Recognition of a metal-dependent transcriptional regulator by a nanobody

The target, from a metal-dependent transcriptional regulator of a Tissierellia bacterium, has the sequence: MKLYESAEDYLETILMLSEELEQVRSVDVANKMSFSKASVSVAMKKLREQNLVEFDSDGGIHLLPKGREIAERVYQKHMAIARFLRQIGVDPVTATQEACKIEHDISEDTFLKLIAHSQAIEEMKNS

The binder, a nanobody numbered sequentially along its chain, starts as: EVQLQESGGGLVQAGGSLRLSCAASGRPFSKLGAGWFRQAPGKEREFVAEIFRFGSIAYYADSVKGRFTISRDNAKNTVYLQMNSLKPEDTAVYYCAAVEDGSDSWDYWGQGTQVTVSS

Co-folded model of the target and the binder:
């Protein structure tokens, strides 16, 4: 299954919101991502058709197993890149924002090299 | 304050297995990233494994890939390192570590547990 970049962002956003809210709804996603209700509605329909999310009778959004796997992977990339940026001196707010942009635009090979470098930095700090 | 306590270390023959546990107090592990590091005598501390706070997905050092598995059980507030196919080179003190979202380095460290792998 191949996904567009924005689909991964929606899945990650649902995962993060589920940690903060007892029930995640389309309006919560729209507010979090600053997208229109119409755009979110189209995206949710596509995610349902791909069996990545489901809606309960109250309109709550739930990640299905494959959707959760994708969301967790994207979240891990986002956090790993943000940590690397902070390690090289980028302020925390900028690091978080730019990590999201970076993760969409780099190859997997480049990402793995960032991880290896971040781990090497941490190994040197804890002497 | 977050406090981490490792357990499960010991002496094991090469090819054997051990499971390390790391229990947290003061803050739920569900709110923290978790990892394992190790330090052999005379060597620098090295990364072993990391699992993010949401994660069933982990990153591993190349030297342990396929042999070690990091996991978490948030109901028990515990993180595990399953170590299989152990080698003498795995002999080290193993440290549990935890990190807050947004931190640039690991915030909390356990006191370590010794793993010794005999030939």
């Amino acid at each position: 299954m191949k996904l567009y970049e924005s689909a991964e962002d929606y899945l990650e956003t649902i995962l993060m919101l589920s940690e903060e809210l007892e029930q995640v709804r389309s309006v919560d996603v729209a507010n979090k991502m600053s997208f229109s209700k119409a755009s979110v509605s189209v995206a949710m329909k596509k995610l349902r058709e791909q069996n990545l999310v489901e809606f309960d009778s109250d309109g709550g959004i739930h990640l299905l197993p494959k959707g959760r796997e994708i969301a967790e992977r994207v979240y891990q990339k986002h956090m790993a890149i943000a940590r690397f940026l902070r390690q090289i001196g980028v302020d925390p707010v900028t690091a978080t924002q730019e990590a999201c942009k970076i993760e969409h635009d780099i190859s997997e090979d480049t990402f793995l090299k960032l991880i290896a470098h971040s781990q090497a930095i941490e190994e040197m700090k804890n002497s | 304050e977050v406090q981490l306590q490792e357990s499960g270390g010991g002496l094991v023959q090469a090819g054997g297995s051990l499971r390390l546990s790391c229990a947290a107090s003061g803050r739920p592990f569900s709110k923290l990233g978790a990892g394992w590091f190790r330090q052999a005598p005379g060597k620098e501390r090295e990364f072993v494994a990391e699992i993010f706070r949401f994660g069933s997905i982990a990153y591993y050092a190349d030297s342990v890939k396929g042999r070690f598995t990091i996991s978490r059980d948030n109901a028990k507030n515990t993180v595990y390192l399953q170590m299989n196919s152990l080698k003498p080179e795995d002999t080290a003190v193993y440290y549990c570590a935890a990190v807050e979202d947004g931190s640039d380095s690991w915030d909390y460290w356990g006191q370590g547990t010794q793993v010794t792998v005999s030939s």

The site is a helical surface of mixed polar and nonpolar character. In the binder's CDR2, F52 lies against target Q76, M79 and A80, F54 against target L15, E19, E72 and Y75, and I57 against target R73 and Q76. The CDR3 backbone hydrogen-bonds to target R86 and E122, while binder K31 and E50 form salt bridges with target E19 and R83, respectively. All structures and outcomes here are computed, and none comes from an assay.

With S30A/G55D in place, the target is predicted to be engaged less well than by the starting design, which remains the running best. Binder S30 has no steady contact, and G55 only grazes target Q76. The mutant cannot be placed reliably, so the cause is uncertain, but aspartate may strain a turn suited to glycine or be repelled by target E72.

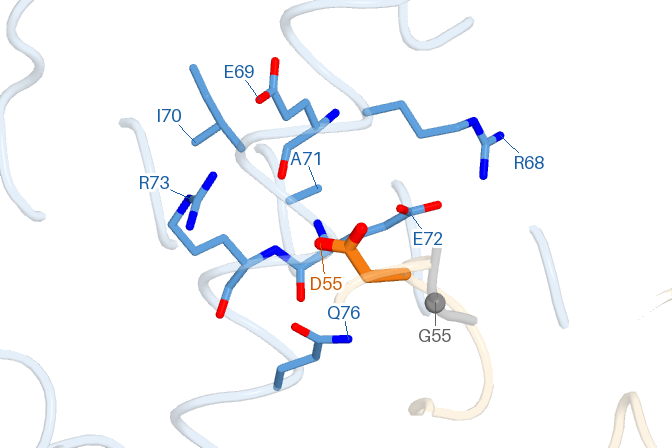
G55D is laid onto the earlier pose near target E69, E72 and Q76, with the old side chain gray, the new one orange and the target's residues blue. In every panel, a dashed line is a polar contact in that particular model; a bond that most other predictions lack is treated as absent in the text.

For E100D/G102T, the prediction is about the same binding, and the mutant is not kept. Neither acid at binder position 100 holds a target contact. Position 102 bonds to target R86 through its backbone, which threonine offers just as glycine does. Binder R53 settles against target Y75 without evident benefit.

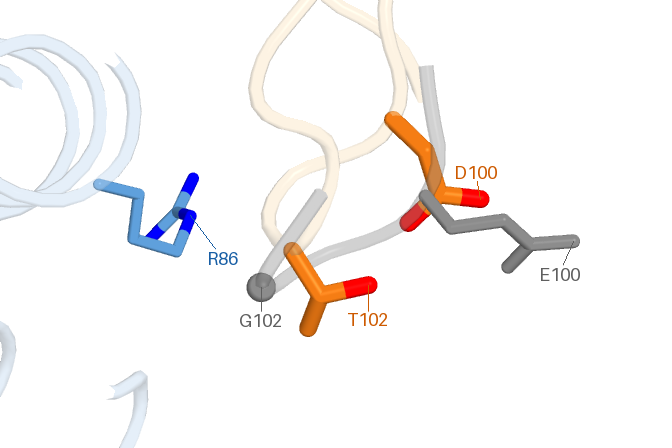
E100D and G102T are shown with target R86.

The F52L/I57H mutant is expected to bind less avidly than the running best, and it has no dependable pose. Leucine removes the ring lying on target Q76, M79 and A80, while histidine puts a polar ring where isoleucine meets target R73 and Q76. Either could loosen the fit of CDR2.

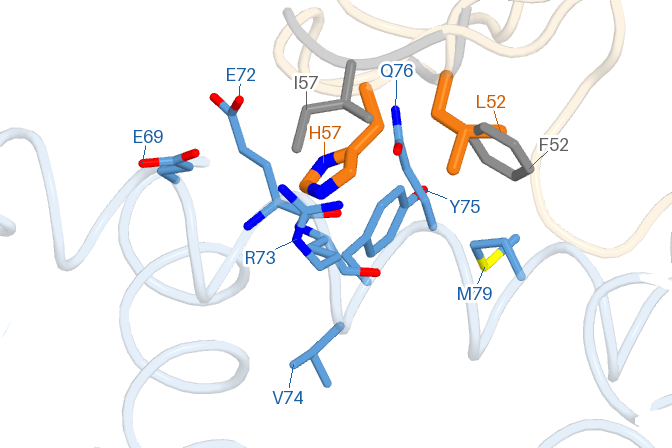
F52L and I57H are laid onto the earlier pose near target R73, Q76 and M79.

The computed effect of K31E/E50Y on binding is unfavorable. The first mutation turns the partner of target E19 into a like charge, and the second removes the charge that pairs with target R83. Loss of these salt bridges is a plausible cause, though no reliable structure confirms it.

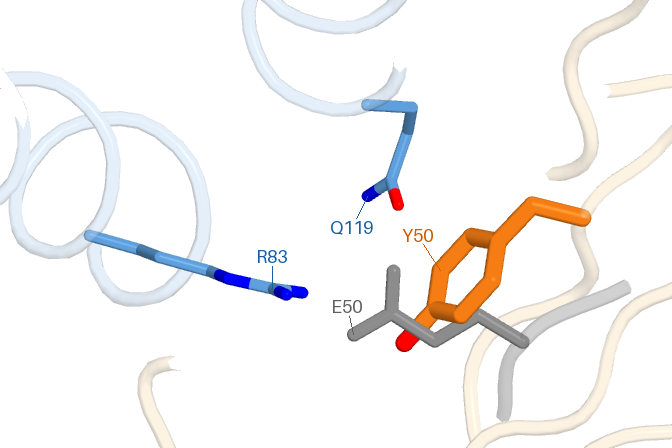
E50Y is shown with target R83 and Q119.

Here R53H/F54N lowers predicted binding and leaves the pose uncertain. Binder R53 only brushes target E19 and Y75, whereas F54 spreads over target L15, E19, E72 and Y75. A small, polar asparagine probably cannot cover that surface, although the histidine may share the blame.

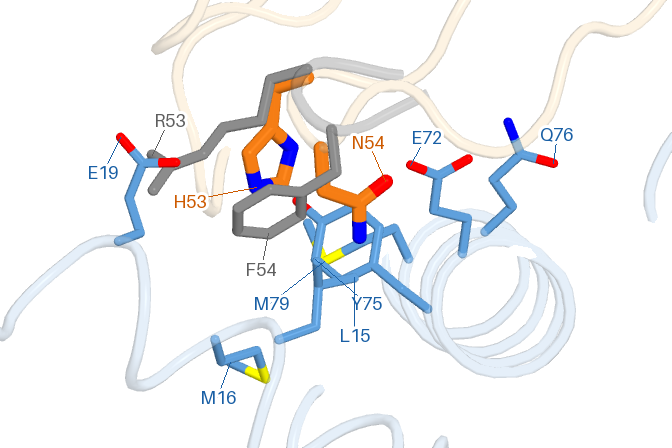
R53H and F54N are laid onto the earlier pose near target L15, E19, E72 and Y75.

According to the structural model, G33V/D104S greatly increases binding, and this mutant becomes the running best. Binder V33 just reaches target R83, where glycine had no steady contact. S104 keeps the aspartate's contact with target R86, adds target Q87, and makes a backbone hydrogen bond to target K125.

Farther away, binder R53, G55 and S56 gain hydrogen bonds to target Y75, Q76 and R73, respectively. Binder F37 and R45 lose their packing, and S103 its bond to target R86. This spread suggests that the whole nanobody reseats, an effect that cannot be assigned to either mutation alone.

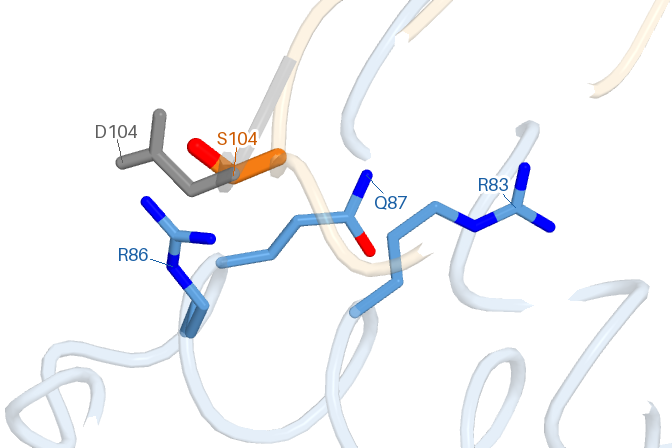
D104S is shown with target R83, R86 and Q87.

With F52I/I57V in place, the target is predicted to be engaged far worse than by the running best. Beforehand, binder F52 rests on target Q76, A80 and I115, and I57 on target R73, Q76 and F111. The mutant has no trustworthy pose. Both replacements are nonpolar but smaller, which suggests that hydrophobicity needs the support of size and shape.

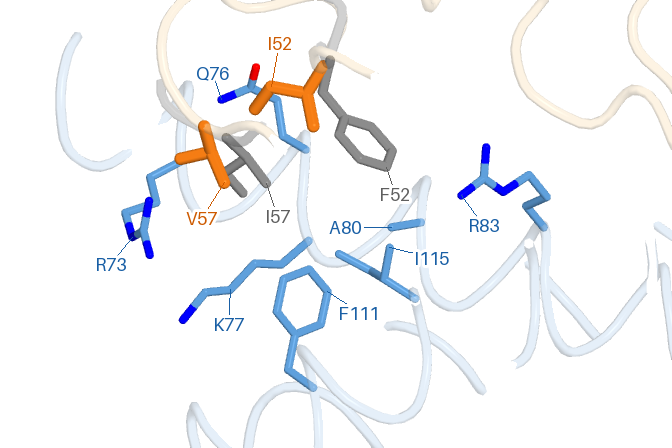
F52I and I57V are laid onto the earlier pose near target Q76, A80, F111 and I115.

For V99M/G102T, the prediction is better binding, and both mutations are carried forward. Binder V99 has no steady contact, but the longer, flexible methionine lies against target R83. T102 preserves the backbone bond to target R86. Binder S103 and S104 also gain hydrogen bonds to that arginine, while S104 gives up packing against it and target Q87. The earlier neutral result involving G102T points toward methionine as the source, but both background and partner differ.

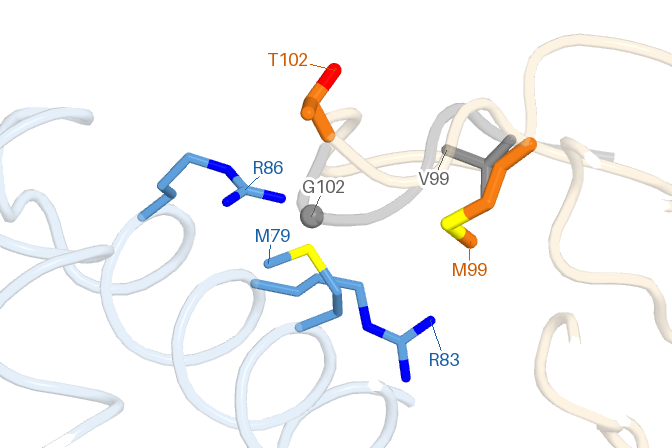
V99M and G102T are shown with target M79, R83 and R86.

The F52D/G55R mutant is expected to bind far less avidly than the running best, and its placement is unresolved. Aspartate would bring a charge against nonpolar target A80 and I115, where shedding water is costly. Arginine may crowd the turn in which binder G55 makes a backbone bond to target Q76.

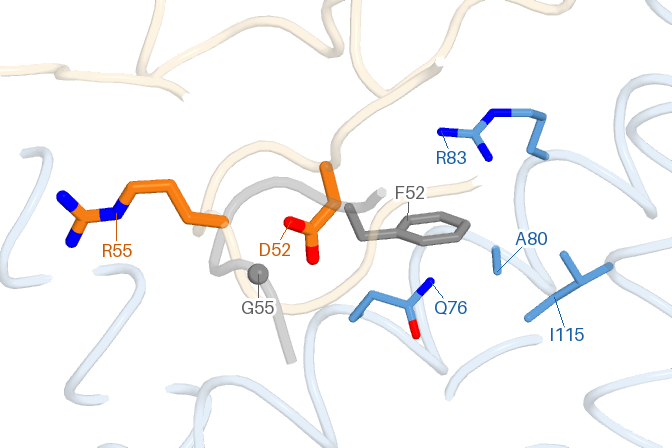
F52D and G55R are shown with target Q76, A80, R83 and I115.

The computed effect of V33I/S105M on binding is negligible, so the running best stands. Isoleucine skims target R83 as valine does, and methionine loses the serine's faint contact with target E122. Elsewhere, binder W106 gains a hydrogen bond to target E122 and binder F52 slips off target I115, changes that may offset each other.

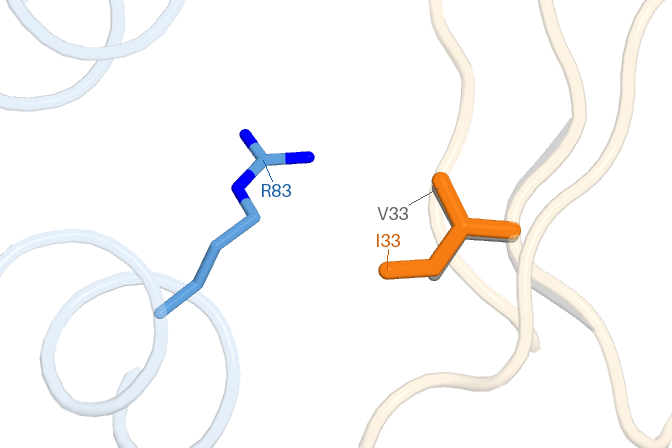
V33I is shown with target R83.

Here S103A/W106F raises predicted binding and gives the new running best. A103 retains the backbone bond to target R86, which needs no hydroxyl. F106 lies on target E122 as tryptophan does and adds a backbone bond to it. Binder F37 and F47 gain packing against target E122 and E123, respectively, and D101 gains a backbone bond to target R86 as S104 loses its bond there. The smaller ring may let the framework approach more closely, but its share is not isolated.

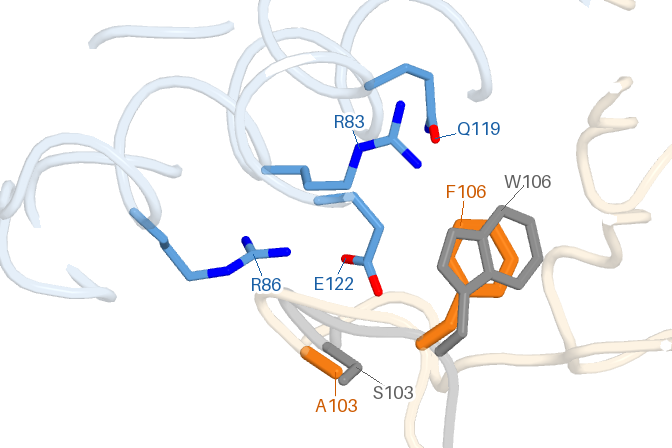
S103A and W106F are shown with target R83, R86, Q119 and E122.

According to the structural model, I57Q/D101Q sharply decreases binding. Q101 keeps most of the aspartate's interactions with target Y75, M79 and R86. Q57 holds target Q76 and adds a backbone bond there, but abandons target R73, K77 and F111. Binder F54 and G55 lose their backbone bonds to target Q76, and F52 leaves target R83. New contacts from binder R45 and Y59 do not compensate. The pattern suggests that a nonpolar residue at 57 helps seat the entire loop.

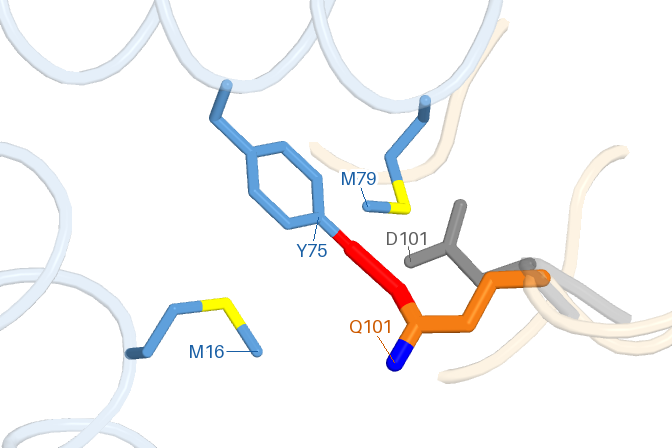
D101Q is shown with target M16, Y75 and M79.

With F52N/F54K in place, predicted engagement is far poorer than with the running best, and no reliable complex emerges. Both CDR2 phenylalanines give way to polar groups. Asparagine is probably a poor cover for target A80 and I115, and lysine lacks a flat face for target L15 and Y75, even with acidic target E72 nearby.

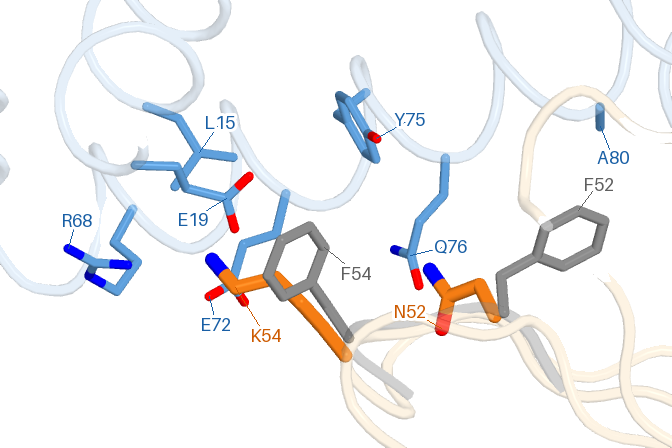
F52N and F54K are laid onto the earlier pose near target L15, E72, Y75, Q76 and A80.

For F52Q/T102D, the prediction is much weaker binding. D102 maintains the backbone bond to target R86 but gains no salt bridge. Q52 touches only target Q76, releasing A80, R83 and I115. Binder F54, G55 and S56 also lose contacts with target Q76 or R73, so the ring at 52 appears to brace its neighbors.

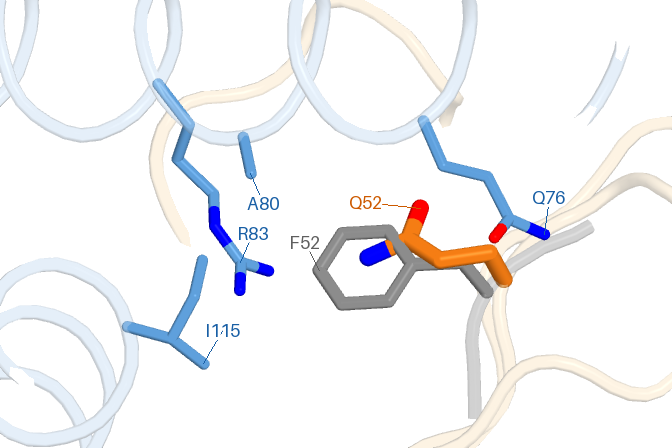
F52Q is shown with target Q76, A80, R83 and I115.

The Y59W/S105D mutant is expected to bind far less avidly than the running best. Tryptophan keeps target I115 but trades A116 for Q119. Binder S105 hydrogen-bonds to and lies against target K125, whereas aspartate holds no contact despite its complementary charge. Binder F37, F47 and E50 lose interactions with target E122, E123 and Q119, respectively, perhaps because the larger ring displaces the framework.

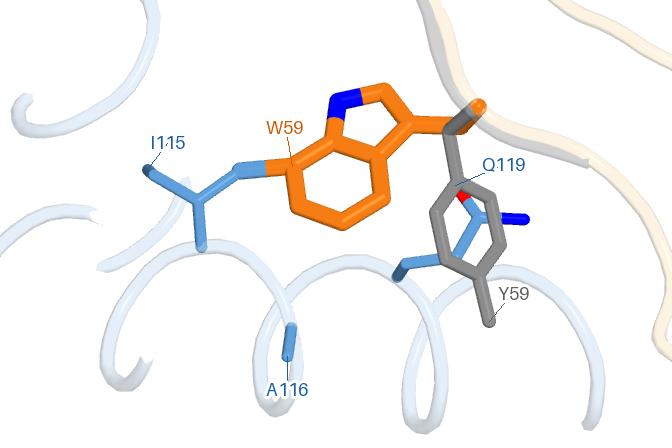
Y59W is shown near target I115, A116 and Q119, with the old binder laid onto the new pose.

The computed effect of F52L/R53M on binding is strongly unfavorable. In the running best, binder R53 forms a salt bridge with target E19 and a hydrogen bond to target Y75, and methionine can reproduce neither. Leucine again removes the ring facing target A80 and I115. Both losses may matter, but the pose is too uncertain to tell.

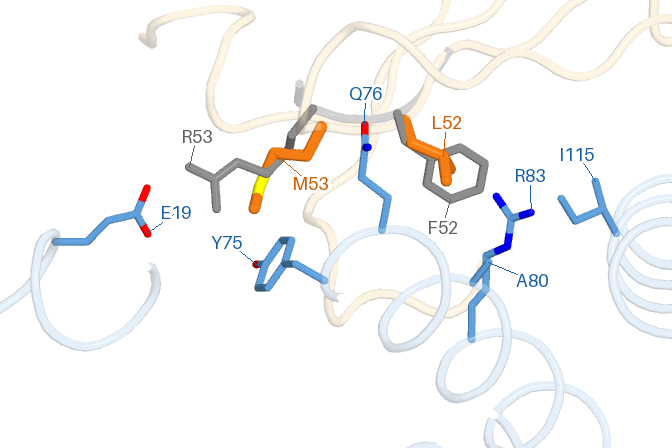
F52L and R53M are laid onto the earlier pose near target E19, Y75, A80 and I115.

Here F52V/S104I greatly lowers predicted binding, and the mutant cannot be positioned with confidence. Valine is probably too short to span target Q76, A80, R83 and I115. Bulky, branched isoleucine may also disturb the backbone bond from binder position 104 to target Q87.

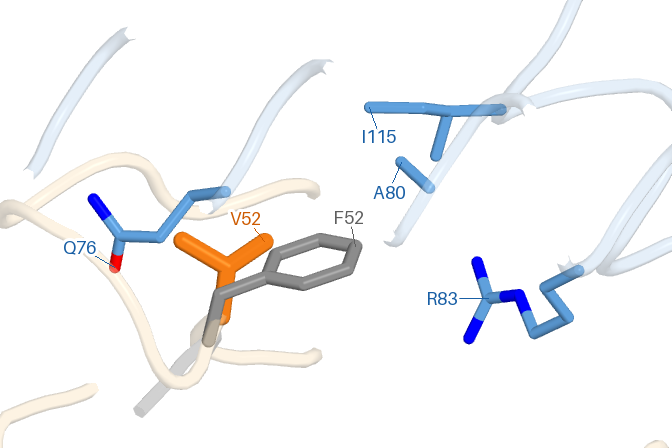
F52V is laid onto the earlier pose near target Q76, A80, R83 and I115.

The best design overall carries G33V/V99M/G102T/S103A/D104S/W106F. It is predicted to bind far better than the start, with a confidently modelled interface, and its sequence is: EVQLQESGGGLVQAGGSLRLSCAASGRPFSKLVAGWFRQAPGKEREFVAEIFRFGSIAYYADSVKGRFTISRDNAKNTVYLQMNSLKPEDTAVYYCAAMEDTASSFDYWGQGTQVTVSS

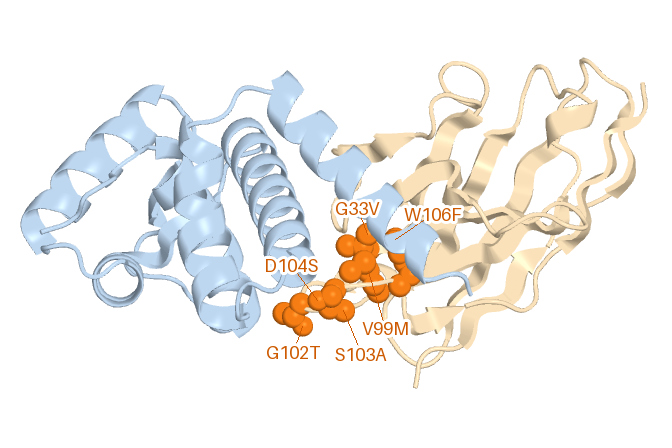
The final complex is shown with the target pale blue, the binder pale orange and the side chains that differ from the start as orange spheres.

The predictions favor a binder with large nonpolar side chains in CDR2: F52 over target A80 and I115, F54 over target L15 and Y75, and I57 reaching target F111. Around these, they favor keeping binder G55 in the turn, Y59 against target I115 and A116, basic K31 and R53 opposite target E19, and acidic E50 opposite target R83. In CDR3 they favor methionine at 99 against target R83, small uncharged residues at 102 to 105 that present backbone to target R86 and Q87 and a serine to target K125, and phenylalanine at 106 on target E122.

The changes to avoid, by the same predictions, are shrinking the nonpolar CDR2 residues or making them polar, breaking the charge pairs, placing a charged side chain at 55, and enlarging 59 while making 105 acidic. Because every mutation comes paired with another, each preference is an inference. The best supported is the ring at binder position 52, since every mutant lacking it is predicted to bind worse.